# Mutating a minibinder against a TRAF3-interacting protein 1-like target

The target was TRAF3-interacting protein 1-like from Gordionus sp. m RMFG-2023.

Target sequence: MAAVNFPQLDSWDMIIKRTHVTLGKIIKKPPLKPELLQKPPFRFLFDIIHEVITTTGFMQGLYTDKELTHGYYQDLPTKSLFLEKALICVIFTKGQTLRVNPLKILCGLEPERTNAFLQALGICLLEGYDSTTAVQRVLSGERPYLYNPVI

Starting binder sequence: ESEEMKKVSREFLKELDEALEKNPGDEEKNKKILNKYVARMNIEMVAEALIRLDKYGVLSEKLDEILMKRLAINMPEVRAQ

This is the structural model for those sequences.
Amino acid sequence: MAAVNFPQLDSWDMIIKRTHVTLGKIIKKPPLKPELLQKPPFRFLFDIIHEVITTTGFMQGLYTDKELTHGYYQDLPTKSLFLEKALICVIFTKGQTLRVNPLKILCGLEPERTNAFLQALGICLLEGYDSTTAVQRVLSGERPYLYNPVI
Amino acid sequence: ESEEMKKVSREFLKELDEALEKNPGDEEKNKKILNKYVARMNIEMVAEALIRLDKYGVLSEKLDEILMKRLAINMPEVRAQ
């Protein structure tokens, strides 16, 4: 008999493996530890984005030098905007809808969706996507057509 | 502004905490509390509500929708300049 709950479709082992075989093929640090992937703190996500930009050039120009300094991020709105810019940039670059809410990430909710974002980022890097146009769209204030932080 | 928001935040979280401690599964009461404060919530009040409702396992789609609609209306960092 099926369970009454609506469990996550994929196991955490599968989700972590997908993040490792995509993003993990590109970046050397921070270590993509299973426990961090299951509850990613802001510093971990910041370090990932920082490493991606500095080692690959993907998303170059999306952030100022100050915005690429962890100490710049002192409150929820500022942290949320950092994650939003990266999220929207990946959505525009890949042409894929991602149902990821920056505030929920910061609250430690829906970590499987955060991993979906990291996996999409990793795919952009593995397949050599060009982020230049996406960066300019984000900086102009453009939003994805179906961007919806709720569902 | 800042002091009034601190007062509203304390009142909201006290009311929500008391309701969750007494009967976390009373969705109608939880919804009533959220609706009472939602027009005055800032991003931090929304975050604190999400954390508490999730901690008690009662962050339903309907309660989530109330909070997310607030963010969409008054989340200036997501609006284009």

All structures and binding effects described here were computed, and none was measured experimentally.

Round 1. Mutating Asp64 to Trp and Met68 to Glu, both in binder helix 4, made predicted affinity fall sharply. Asp64 had formed a salt bridge with target Lys104, and Met68 had rested against the same lysine. The variant could not be placed reliably on the target. Losing the charge pair or the nonpolar packing could explain this, but the two effects were not separated.

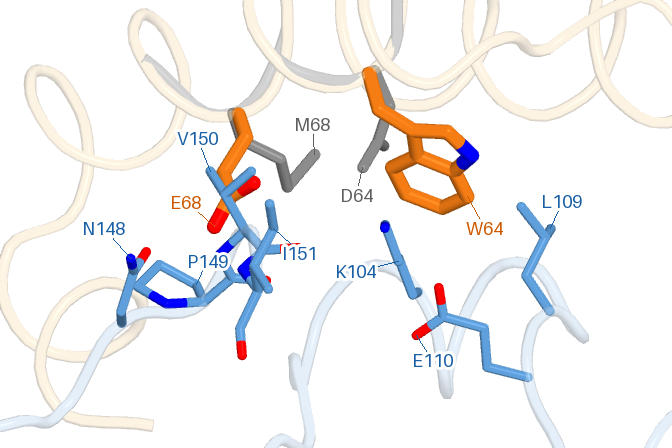
Asp64 to Trp and Met68 to Glu near target Lys104, Leu109 and Val150, with old side chains gray, new ones orange and target residues blue. Here and below, any dashes link polar atoms that lie close in one sampled model; the text goes by what most predictions agree on, which may be fewer bonds.

Round 2. Leu50 to Lys, in helix 3, was predicted to weaken binding greatly relative to the starting design. The leucine had lain against target Leu103, Lys104 and Cys107, whereas the variant had no dependable binding position. A positive charge probably suited neither this largely nonpolar patch nor the neighboring target lysine.

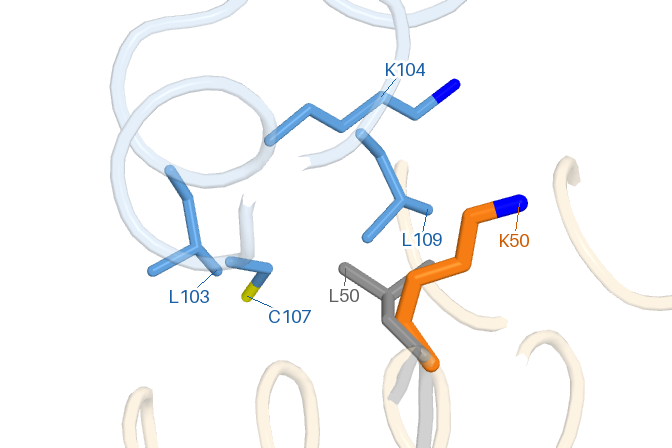
Leu50 to Lys beside target Leu103, Lys104, Cys107 and Leu109.

Round 3. With Ala47 to Leu and Asp54 to Glu in helix 3, the design underperformed badly in silico. Ala47 had touched target Leu103, and Asp54 target Leu109. No convincing complex emerged afterward. Both replacements were larger, so crowding was plausible at either site.

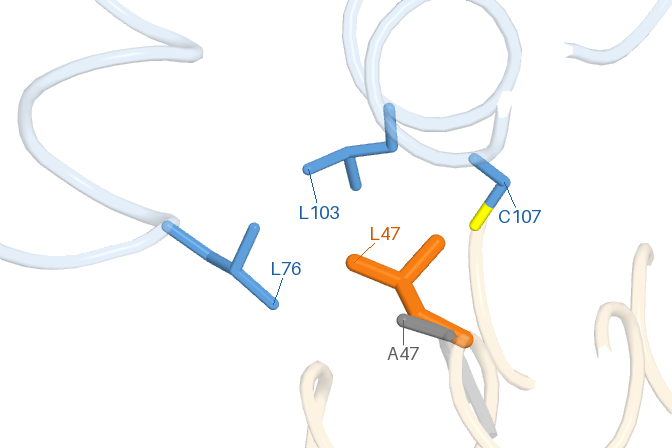
Ala47 to Leu among target Leu76, Leu103 and Cys107.

Round 4. Predicted affinity fell when Leu59, in a binder loop, was mutated to Ile. Leu59 had only grazed target Leu109, yet the variant's placement became uncertain. So marginal a contact did not explain the loss, and the starting design remained the current lead.

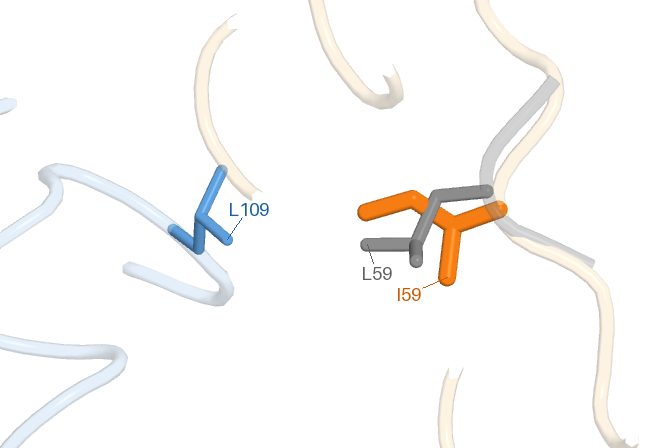
Leu59 to Ile near target Leu109.

Round 5. Predicted affinity rose with Ile43 to Met, in helix 3. Methionine kept the isoleucine's contacts with target Leu76, Pro77 and Leu103 and also reached target Ser80. Its longer, unbranched side chain may have followed the surface more closely while staying nonpolar. This variant became the current lead.

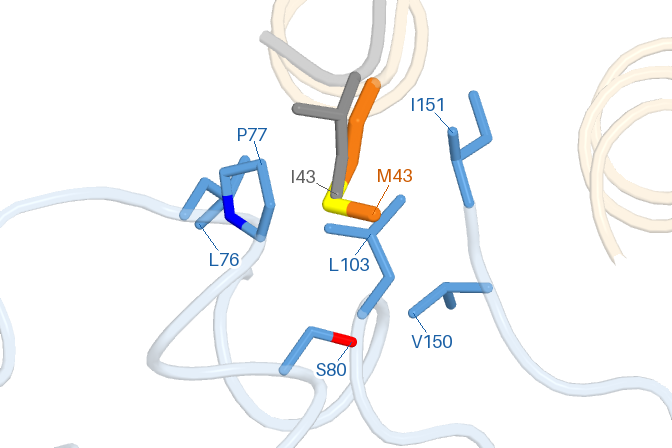
Ile43 to Met with target Leu76, Pro77, Ser80 and Leu103.

Round 6. Glu61 to Met and Met75 to Trp, both in helix 4, made the modelled interaction much weaker. Position 61 had no lasting target contact before or after. Met75 had brushed target Tyr147 and Asn148, whereas Trp75 lay against target Lys39, Pro41, Cys107 and Gly108 with the binder docked differently. New contacts for a large aromatic ring thus did not amount to a better interface, and the pair was dropped.

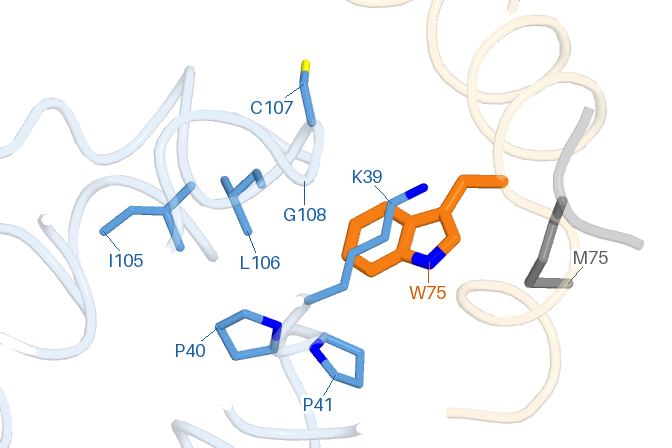
Met75 to Trp in superimposed binders, with target Lys39, Pro41, Cys107 and Gly108.

Round 7. The loop mutation Asn42 to Ile was predicted to weaken binding severely. Asn42 had made no persistent contact with the target, and the variant found no reliable position, so contacts offered no explanation. Asparagine often stabilizes the start of a helix, and it may have done so here for helix 3.

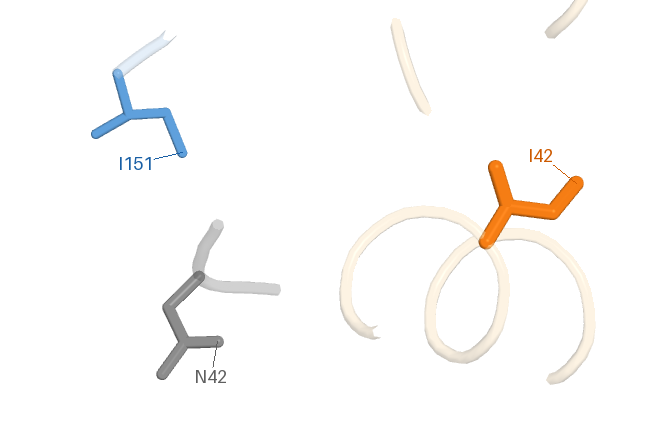
Asn42 to Ile near target Ile151.

Round 8. After Met43 to Gly in helix 3, predicted affinity fell steeply. The mutation removed the side chain that had covered target Leu76, Pro77, Ser80 and Leu103, and the complex became poorly defined. Together with round 5, this suggested a need for nonpolar bulk here, although glycine could also have loosened the helix.

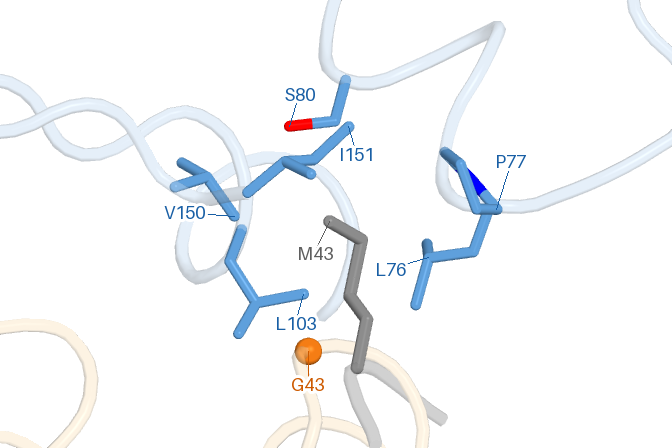
Met43 to Gly beside target Leu76, Pro77, Ser80 and Leu103.

Round 9. Leu50 to Phe, in helix 3, left predicted affinity essentially unchanged. In the current lead, Leu50 touched target Lys104, and phenylalanine added target Leu109. The binder shifted, bringing its Met68 against target Asn101 and its Arg79 against target Tyr145. Position 50 apparently tolerated a larger hydrophobic group far better than a positive charge, but the added contacts brought no clear gain, so leucine stayed.

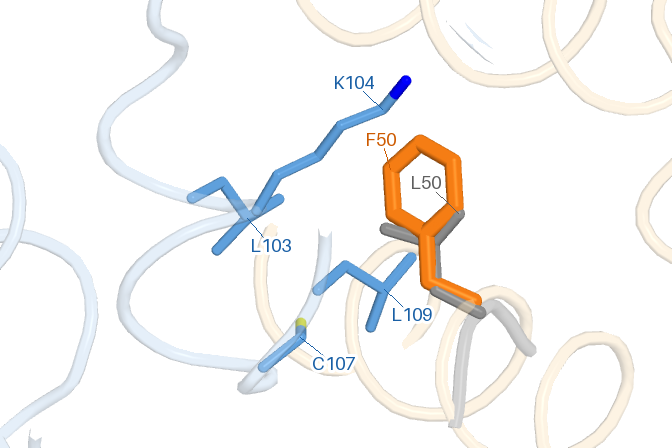
Leu50 to Phe with target Leu103, Lys104, Cys107 and Leu109.

Round 10. A variant carrying Ala72 to Asn in helix 4 outperformed the current lead in silico. Neither residue held a consistent contact with the target, although the binder's position shifted. The benefit may have been indirect, since the contacts did not account for it. Asn72 was carried forward alongside Met43.

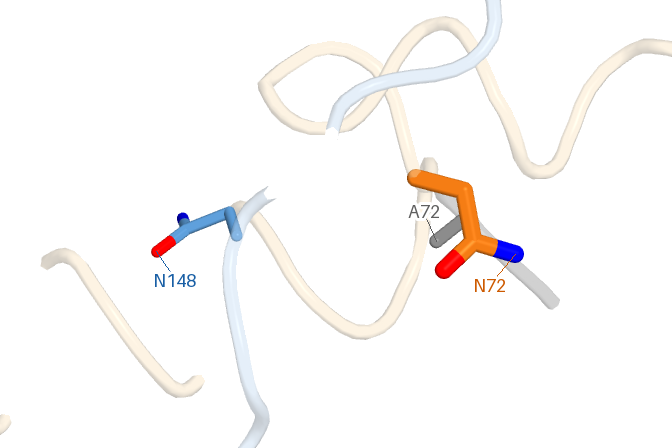
Ala72 to Asn near target Asn148.

Round 11. Combining Asn30 to Leu in helix 2 with Leu71 to Tyr in helix 4 made the modelled interaction far weaker. Asn30 had not engaged the target steadily, while Leu71 had leaned on target Leu103. The variant gave no trustworthy arrangement. Disturbing the leucine pairing was the more direct explanation, but this round alone could not assign the blame.

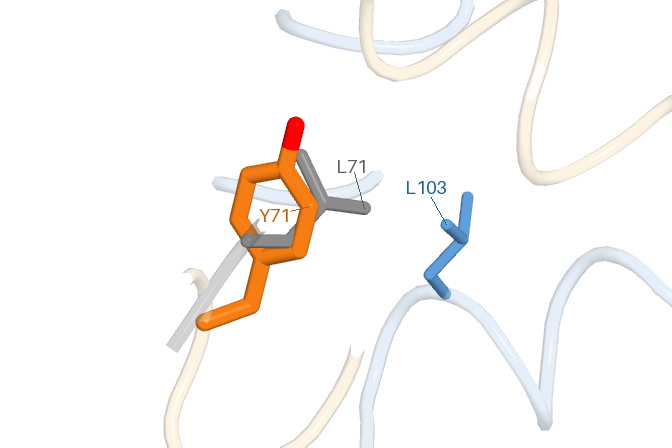
Leu71 to Tyr beside target Leu103.

Round 12. Asp64 to Ser in helix 4 and Ala80 to Ile in the terminal loop caused a large fall in predicted affinity. The binder settled in a different orientation, without the salt bridge from its Asp64 to target Lys104. Ser64 merely skimmed target Leu76 and Pro77, and position 80 traded faint contacts with target Gly141 and Arg143 for one with target Arg43. As in round 1, the lost charge pair was a likely contributor but was not isolated.

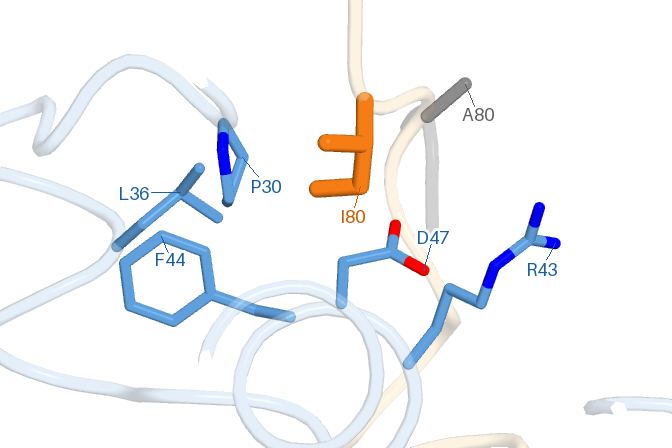
Ala80 to Ile in superimposed binders, with target Leu36, Arg43 and Phe44.

Round 13. On its own, Leu71 to Tyr was predicted to weaken binding greatly. Leucine had met target Leu103, and with tyrosine the binder again could not be positioned with confidence. The damage therefore did not require the Asn30 mutation of round 11. A rigid ring with a polar hydroxyl probably fitted poorly where leucine had sat.

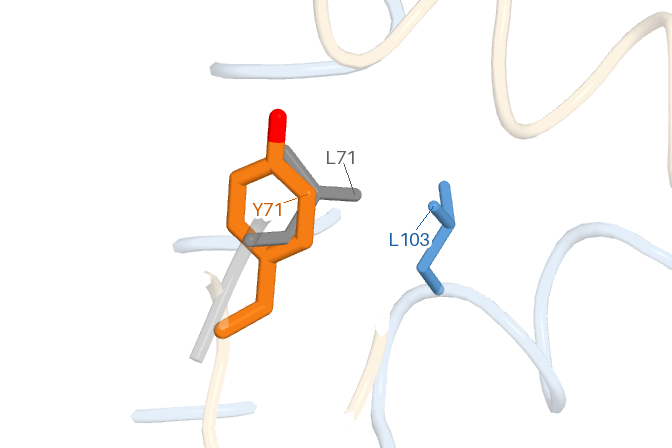
Leu71 to Tyr with target Leu103.

Round 14. The modelled interaction got much weaker with Val78 to Leu in helix 4. Val78 had no stable target contact in the current lead, while Leu78 met target Lys39 and Pro41 in a different binding arrangement. The longer side chain may have favored that alternative, but the contacts left the size of the loss unexplained.

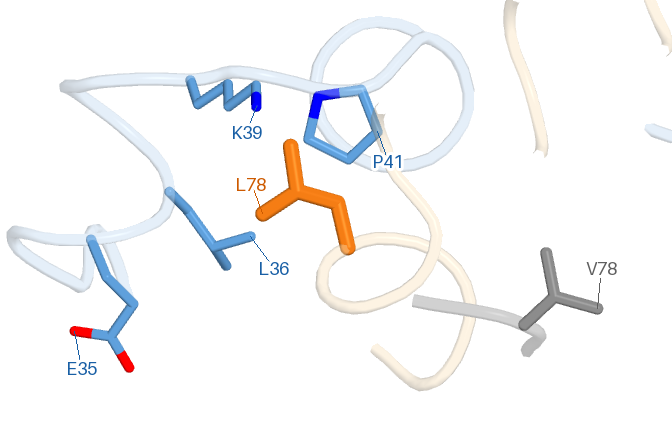
Val78 to Leu in superimposed binders, with target Glu35, Leu36, Lys39 and Pro41.

Round 15. Met68 to Gln, in helix 4, underperformed the current lead by a wide margin in silico. Methionine had lain along target Lys104. In a reoriented complex, glutamine touched target Leu76 and formed hydrogen bonds to target Lys79 and the backbone of target Gln74. Because the two side chains are similar in size, the loss suggested that nonpolar character mattered, perhaps for covering the hydrocarbon stem of target Lys104.

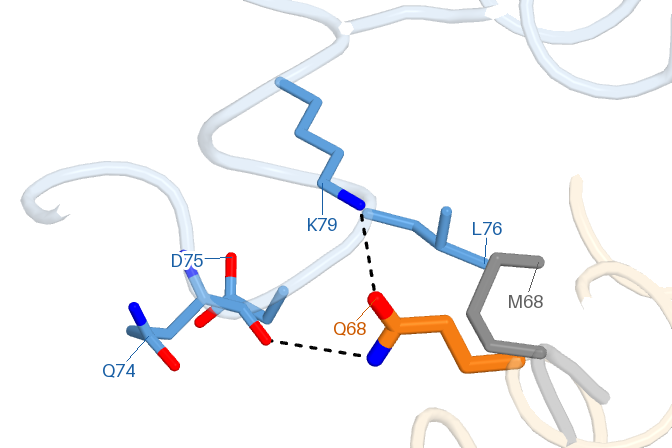
Met68 to Gln in superimposed binders, with target Gln74, Leu76 and Lys79.

Round 16. Pro76 to Lys and Glu77 to Lys, in helix 4, were together predicted to strengthen binding. Neither position held a steady target contact before or after, but the binder shifted. Its Leu50 regained target Leu103, its Met75 reached target Ser80 and its Val78 reached target Pro77, while its Met43 lost target Leu103. Removing a proline may have regularized the helix, or the added positive charge may have helped. Both mutations entered the current lead.

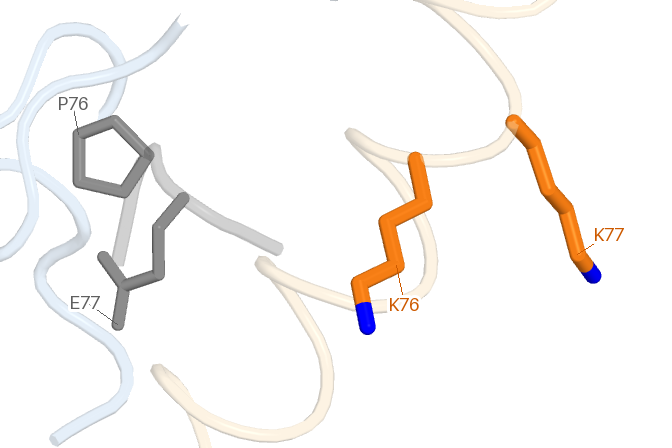
Pro76 to Lys and Glu77 to Lys in superimposed binders, with no target residue near enough to draw.

Round 17. Met43 to Arg and Ile51 to Val, both in helix 3, made predicted affinity fall heavily. Met43 had rested on target Pro77 and Ile51 on target Cys107, and the variant had no well-defined binding mode. Arginine brought charge to a nonpolar contact, while valine shortened another, so either could have been responsible.

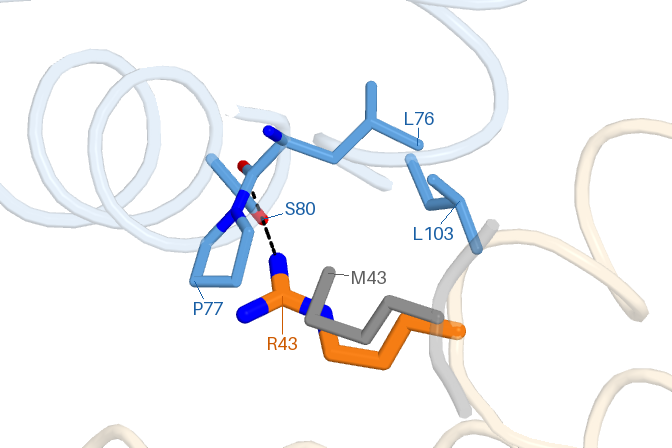
Met43 to Arg near target Leu76, Pro77, Ser80 and Leu103.

Round 18. With Ala47 to Leu in helix 3 and Arg79 to Gln in helix 4, the modelled interaction got far weaker. Ala47 had sat against target Leu103. Arg79 had formed a salt bridge with target Glu84, despite lying near the like charge of target Arg143. No reliable complex was obtained. Glutamine would remove both the attraction and the repulsion, and leucine may have crowded position 47, as suspected in round 3, but neither was tested alone.

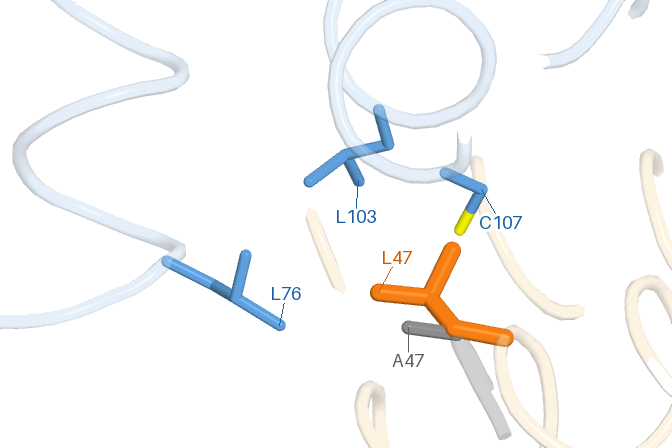
Ala47 to Leu beside target Leu76, Leu103 and Cys107.

Round 19. Leu71 to Tyr, now in a binder carrying Lys76 and Lys77, underperformed severely in silico. Leu71 still contacted target Leu103 in the current lead, and tyrosine once more left the placement unresolved. The changes farther along helix 4 had apparently not made room for the ring.

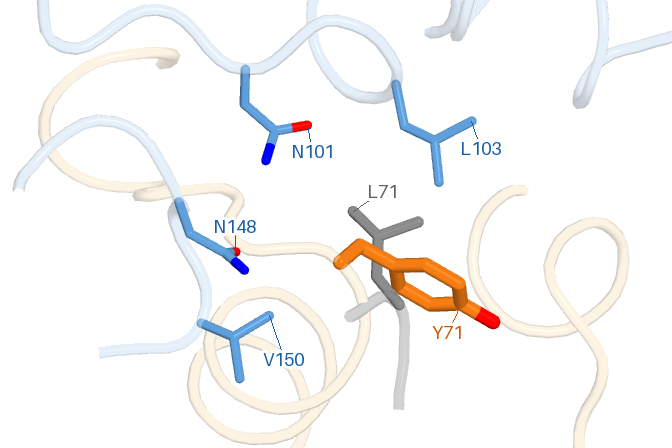
Leu71 to Tyr with target Asn101, Leu103, Asn148 and Val150.

The best design was the one from round 16, carrying Ile43 to Met, Ala72 to Asn, Pro76 to Lys and Glu77 to Lys. It far outperformed the starting design in silico, and its interface was predicted with confidence.

Final binder sequence: ESEEMKKVSREFLKELDEALEKNPGDEEKNKKILNKYVARMNMEMVAEALIRLDKYGVLSEKLDEILMKRLNINMKKVRAQ

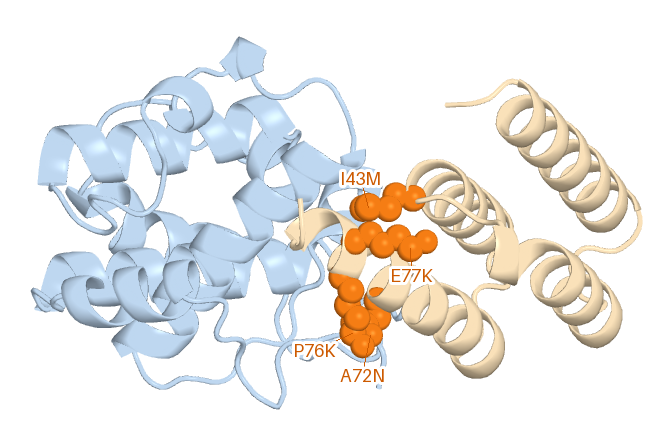
The whole final complex, with the target pale blue, the binder pale orange and side chains that differ from the start as orange spheres.

Overall, the predictions favored a mostly nonpolar face on binder helices 3 and 4. Binder Val46, Ala47, Leu50 and Leu71 gathered around target Leu103, and binder Leu50 and Ile51 covered target Cys107. Binder Met43, Met75 and Val78 spread over target Pro77, Ser80 and Leu81, while binder Glu44 and Asp54 touched target Leu76 and Leu109, respectively. Target Lys104 received both packing, from binder Leu50 and Met68, and an opposite charge, from binder Asp64. Binder Arg79 paired with target Glu84.

The preferred side chains were a long, flexible hydrophobic one at 43, leucine or phenylalanine at 50, methionine at 68, leucine at 71 and valine at 78. A small residue at 47 and the charges at 64 and 79 also looked worth keeping, though that evidence came only from paired mutations. Outside the main contacts, the predictions favored Asn42, Leu59, Asn72 and the lysine pair at 76 and 77. They argued against removing the side chain at 43, putting lysine at 50 or glutamine at 68, and enlarging Leu71 to Tyr or Val78 to Leu.